Student: How can a binder grip a mostly helical surface where charged and greasy side chains sit close together?

Tutor: It has to cover the hydrocarbon without stranding the charges. On our target, an archease domain-containing protein from Planctomycetota, that means aspartate, glutamate, lysine and arginine beside leucine and phenylalanine. Every structure and outcome here is predicted, with no measurements behind it.

Student: The target is: MTRRIYRFDFPAHVDIKDVQASMVLALFAVESLYGRARIRLEAGQYIDREAKSCVIDADTEVGTDLARLFTGFLSREYGDDGFRVSSVETSVRHTSQPSSATNRQASTFCD

The starting nanobody, numbered sequentially, is: QVQLQESGGGLVQAGGSLRLSCAASGNTYSLRILGWYRQAPGKEREFVAAISRLGATAYADSVKGRFTISRDNAKNTVYLQMNSLKPEDTAVYYCASLLSSYWGQGTQVTVSS

Modelled complex:
Amino acid sequence: MTRRIYRFDFPAHVDIKDVQASMVLALFAVESLYGRARIRLEAGQYIDREAKSCVIDADTEVGTDLARLFTGFLSREYGDDGFRVSSVETSVRHTSQPSSATNRQASTFCD
Amino acid sequence: QVQLQESGGGLVQAGGSLRLSCAASGNTYSLRILGWYRQAPGKEREFVAAISRLGATAYADSVKGRFTISRDNAKNTVYLQMNSLKPEDTAVYYCASLLSSYWGQGTQVTVSS
């Protein structure tokens, strides 16, 4: 079993509170489509304020739409080159699968 | 600590247009996401549109393509341009600070058929 994780990295000049606001905006948008209960269960996301990064679990329908909306918001706000986005497919069982060491990196070119 | 003053509501025929304005004041955090909710009689208040300080926008599906949200950060004013209005758009429209969960007194929009 693999899960798709979108990781976003922001340069030092970006105010992480604006990034948090854009995540909240994306959550409101998906809530209107899926309802509040599904957001709590399926819209996994985390913002690391010190690292100026965040992750979205895109393995659910809700998480996929959240990642797409959030990426679009960031592109509008910062331009396509103003942040990095990458995707990683990973195993949920991390100790029994040594063959999962192969890394996959995507550049910041989302559109 | 946020203050929100709506204006621009009124009566309009179906197919017509209105532009709502909201003058906002408050701390920097409270003004990062501004938007609009609406409440029709007998219904729950529903999300209409929102805009971030940096210009990202979100819309409810029911208004996409007909409504446009914008903001002027120098004036701390948010606008809702409503085109192709339908009778089901009839509601009290509230300007909102989404991060503070505060909204203003509302402005009535009535769309006659």

Each round edits the template, the best design so far. How would binding shift with R32Y, in CDR1?

Tutor: It would probably weaken greatly. Binder R32 forms salt bridges with target D15 and D18 and lies against K17 and A21. Tyrosine has no positive charge to offer the aspartates, and the variant has no reliable pose.

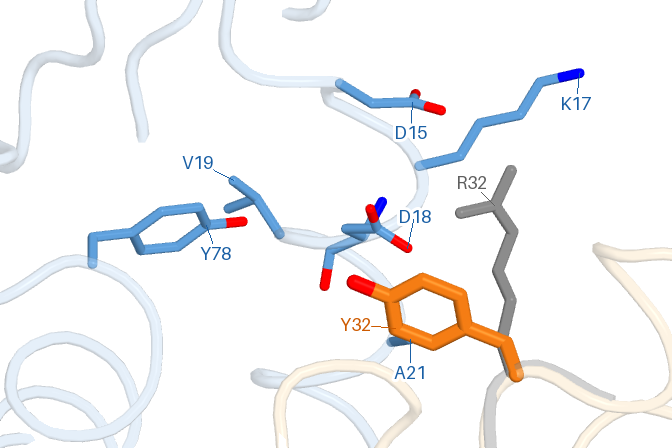
R32Y laid onto the template's pose near target D15, K17, D18 and A21, with the old side chain gray, the new one orange and target residues blue. The close-ups each come from a single predicted structure, whose polar contacts are dashed; the text goes by what most predictions agree on, which may be fewer bonds.

Student: Is R32L a gain, a loss or neutral?

Tutor: A large predicted loss, again without a trustworthy pose. Leucine could mimic arginine's hydrocarbon stem but not its charged tip.

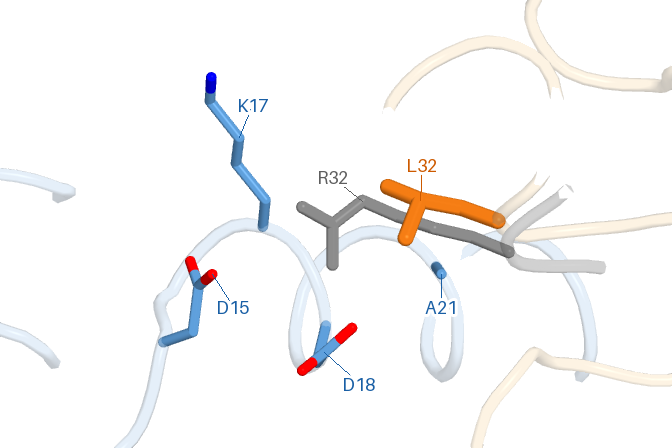
R32L beside target D15, K17, D18 and A21.

Student: Stronger or weaker with G55A, in CDR2?

Tutor: Weaker, by prediction. The backbone of binder G55 hydrogen-bonds to target R76. The variant's placement is uncertain, so contacts cannot explain this, but the loop may need a backbone shape that glycine adopts more easily.

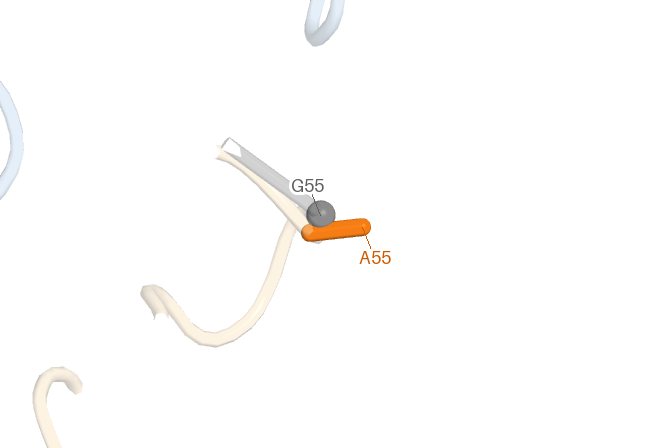
G55A, with no target residue close enough to be drawn.

Student: How does L54R, next door, alter recognition?

Tutor: Predicted recognition worsens. Binder L54 rests against target D18, E77 and Y78. Arginine keeps those neighbours and hydrogen-bonds to the E77 backbone, while binder D61 now touches target L33. These additions don't explain the decline, though arginine forms no salt bridge to repay its partial burial.

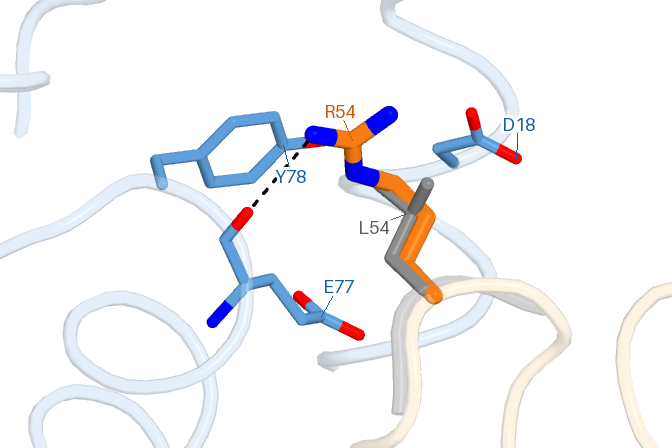
L54R among target D18, E77 and Y78.

Student: Does R32A gain or lose affinity?

Tutor: It is predicted to lose a great deal, and no dependable pose emerges. A methyl group cannot bridge to target D15 and D18. Since small and large replacements both suffer, crowding is an unlikely common cause.

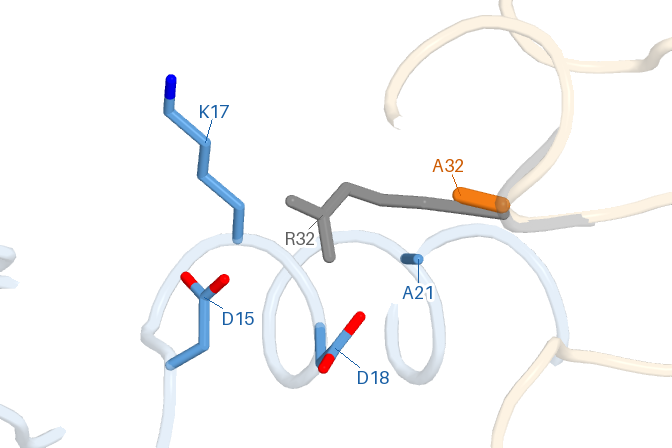
R32A laid onto the template's pose near target D15, K17, D18 and A21.

Student: Does A58P, in CDR2, compromise recognition?

Tutor: No, modelled recognition is about the same. Binder A58 touches target L25, and proline also reaches F73, but binder I33 loses touch with target V24. The changes may offset each other. The starting design remains the template.

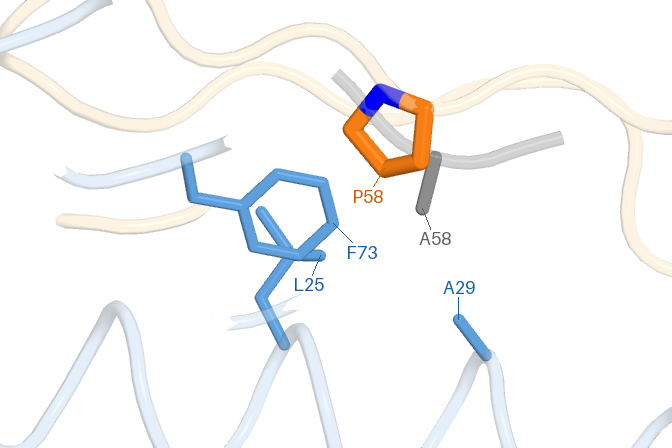
A58P near target L25, A29 and F73.

Student: What would L54H do to binding?

Tutor: It would likely weaken it sharply, leaving no convincing pose. Like arginine, histidine is more polar than leucine, so I infer that the spot against target D18, E77 and Y78 prefers hydrocarbon despite its acids.

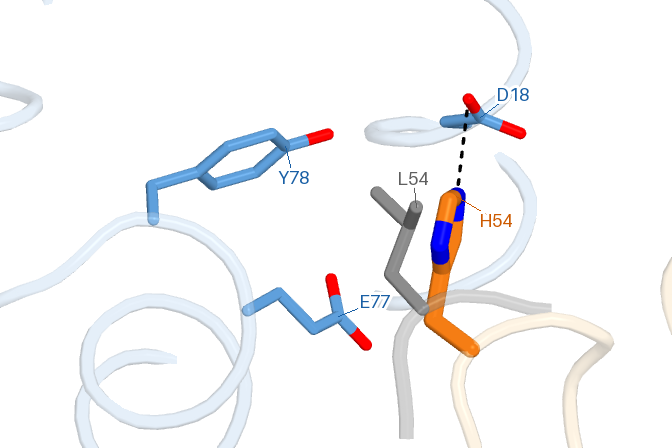
L54H beside target D18, E77 and Y78.

Student: How would you label A56S, also in CDR2?

Tutor: A predicted gain. Binder A56 sits against target F73 and E77. Serine keeps both contacts and hydrogen-bonds to E77, and binder A58 now meets target A29. The hydroxyl plausibly gives the carboxylate a partner while adding little bulk. A56S enters the template.

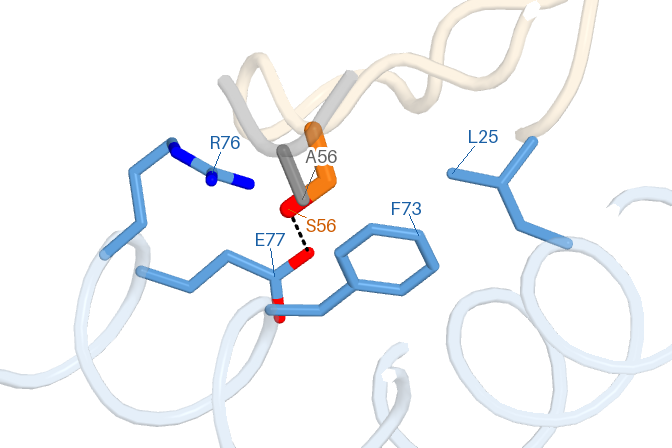
A56S near target L25, F73, R76 and E77.

Student: Does A58M make binding stronger or weaker?

Tutor: Much weaker, in the prediction. Methionine keeps alanine's contacts with target L25 and A29 and extends to F28. That sounds helpful, so the contacts leave the drop unexplained; perhaps the long chain fits awkwardly.

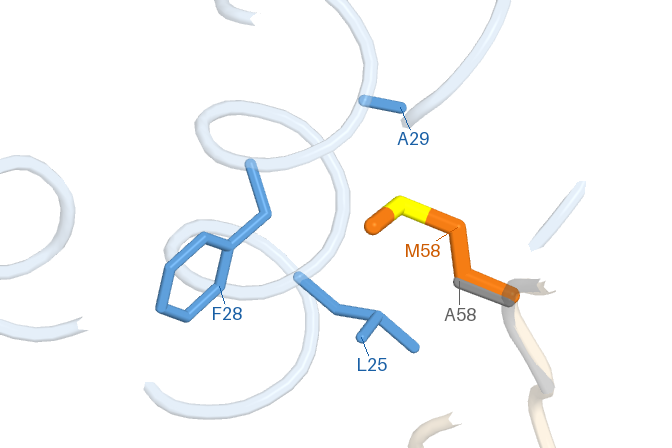
A58M near target L25, F28 and A29, with the old binder laid onto the new pose.

Student: How does recognition change with A58V?

Tutor: It is predicted to improve. Valine retains target L25 and A29 and adds F73, although binder L98 in CDR3 loses contact with target F28. A compact, branched group seems to fill this greasy space well. Proline also reaches F73 without benefit, so shape probably matters beyond the contact itself. A58V joins A56S in the template.

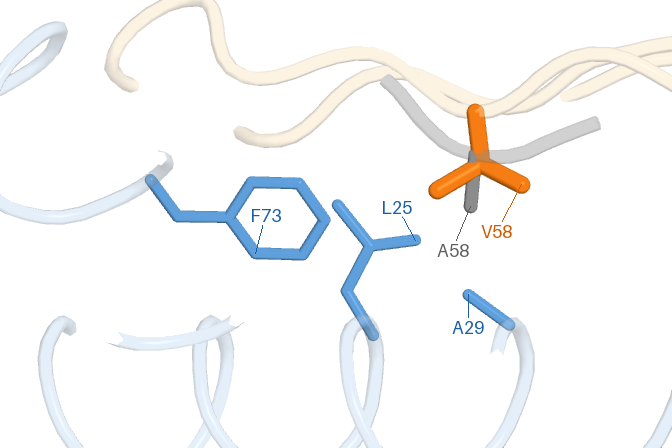
A58V against target L25, A29 and F73.

Student: Is affinity gained or lost with S56R?

Tutor: Lost heavily, by prediction. In the current template, binder S56 hydrogen-bonds to target E77 and to the backbone of F73. Arginine still touches both residues but gives up those bonds and brings its positive charge close to target R76. Binder S52 also loses its bond to E77, though binder L98 regains target F28. Bulk and repulsion may both contribute.

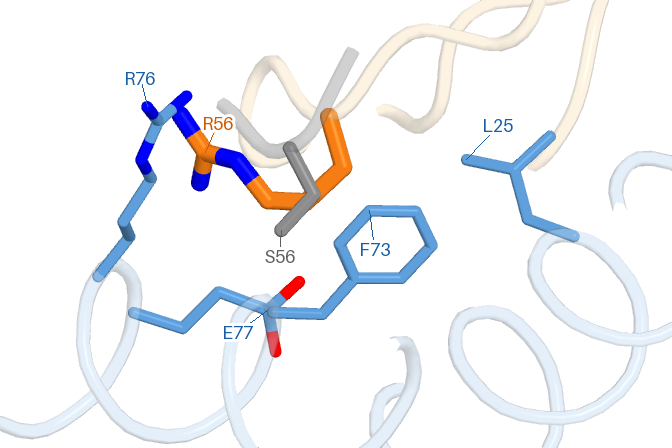
S56R near target L25, F73, R76 and E77.

Student: On this updated template, does R32Y compromise recognition?

Tutor: Yes, severely, according to the prediction, and the pose is again unreliable. The CDR2 edits apparently cannot make up for the salt bridges to target D15 and D18.

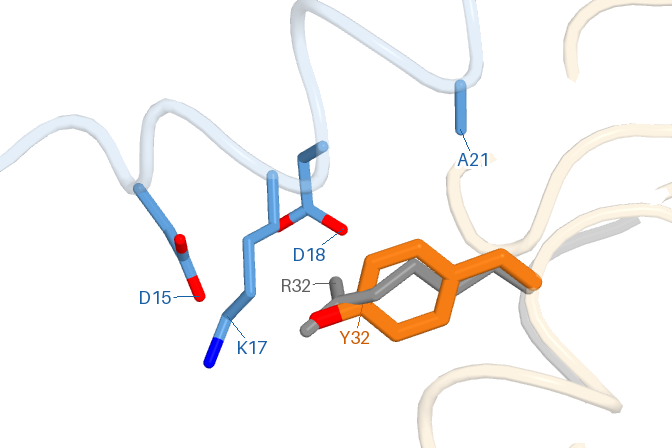
R32Y beside target D15, K17, D18 and A21.

Student: How would binding respond to R32I?

Tutor: It would probably fall steeply. Of arginine's partners, isoleucine keeps only target K17. Binder R53 picks up a salt bridge to target D15, but binder S52 loses its bond to target E77, and binder S56 loses both its E77 packing and its bond to the F73 backbone. Removing the CDR1 charge seems to unsettle CDR2 too.

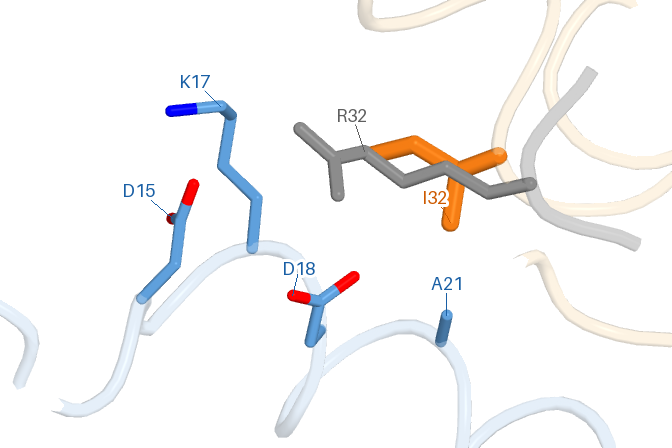
R32I near target D15, K17, D18 and A21.

Student: Gain, loss or neutral for S52T, in CDR2?

Tutor: A computed gain. Threonine preserves serine's hydrogen bond to target E77 and adds contact with target L25. Its hydroxyl and methyl appear well matched to a spot between an acid and a leucine. S52T is carried into the template.

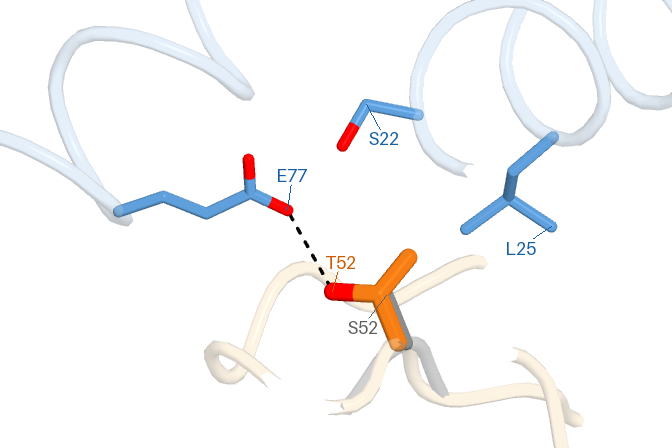
S52T near target S22, L25 and E77.

Student: With that in place, is R32Y stronger or weaker?

Tutor: Far weaker, as modelled. This time tyrosine has a pose, hydrogen-bonding to target D15 and touching K17, D18 and A21. It has the same neighbours as arginine but no salt bridges, which points to charge as the missing ingredient.

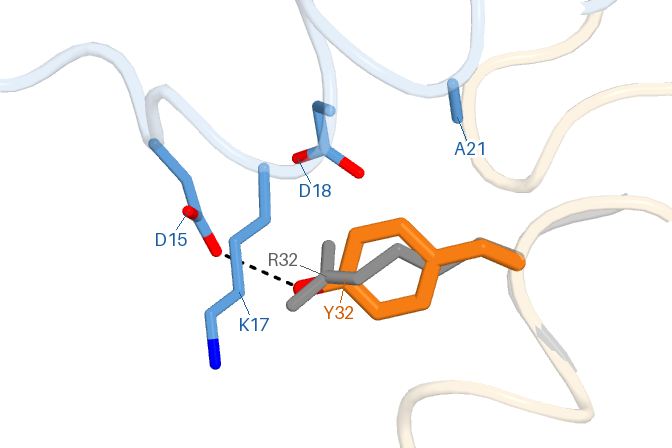
R32Y among target D15, K17, D18 and A21.

Student: What does S56L do to recognition?

Tutor: Predicted recognition worsens greatly. Leucine touches target L25, F73, R76 and E77 but cannot make serine's hydrogen bonds. Binder T52 also parts from target L25, and binder V58 from target A29. Leucine is uncharged, so bulk and lost hydrogen bonds are the likely problems it shares with arginine.

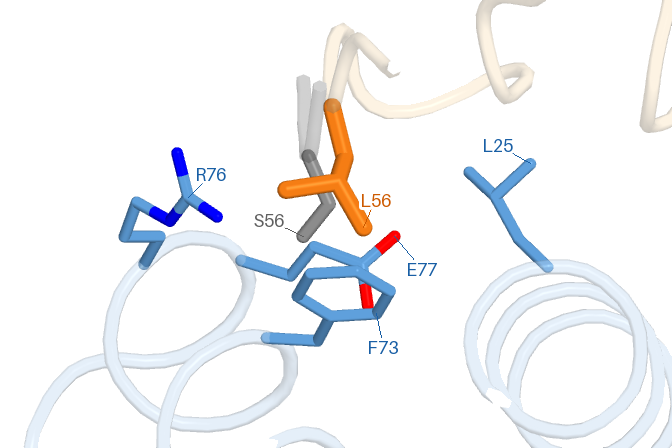
S56L near target L25, F73, R76 and E77.

Student: Which design is best overall?

Tutor: S52T+A56S+A58V, which has a confidently modelled interface and is predicted to bind far better than the start: QVQLQESGGGLVQAGGSLRLSCAASGNTYSLRILGWYRQAPGKEREFVAAITRLGSTVYADSVKGRFTISRDNAKNTVYLQMNSLKPEDTAVYYCASLLSSYWGQGTQVTVSS

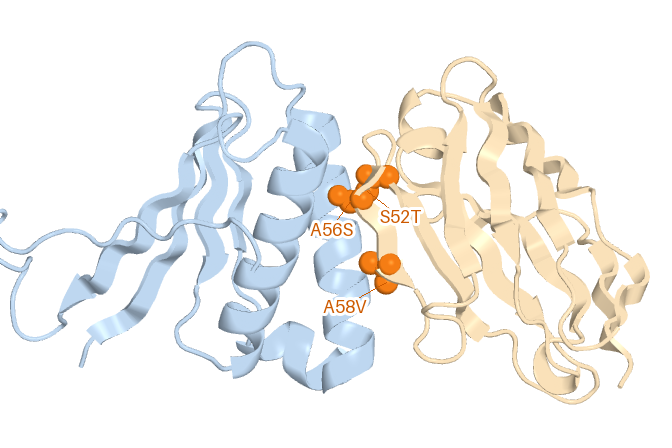
The final complex, with the target pale blue, the binder pale orange and the side chains that differ from the start as orange spheres.

Student: So what does this target want from a binder?

Tutor: The predictions favor positive charge facing target D15 and D18, supplied by binder R32, with R53 also pairing with D18. They favor small hydroxyl side chains, binder T52 and S56, around target E77, and a compact hydrophobic one, binder V58, against target L25, A29 and F73. Binder L54 and G55 are best kept. Binder I33, L99 and framework F47 cover target A21, V24, L25 and F28, though no round tests them.

On the binder, the predictions argue against uncharged residues at 32, polar replacements at 54, bulk at 56 and a long chain at 58. Small additions that preserve the existing salt bridges and hydrogen bonds fare best.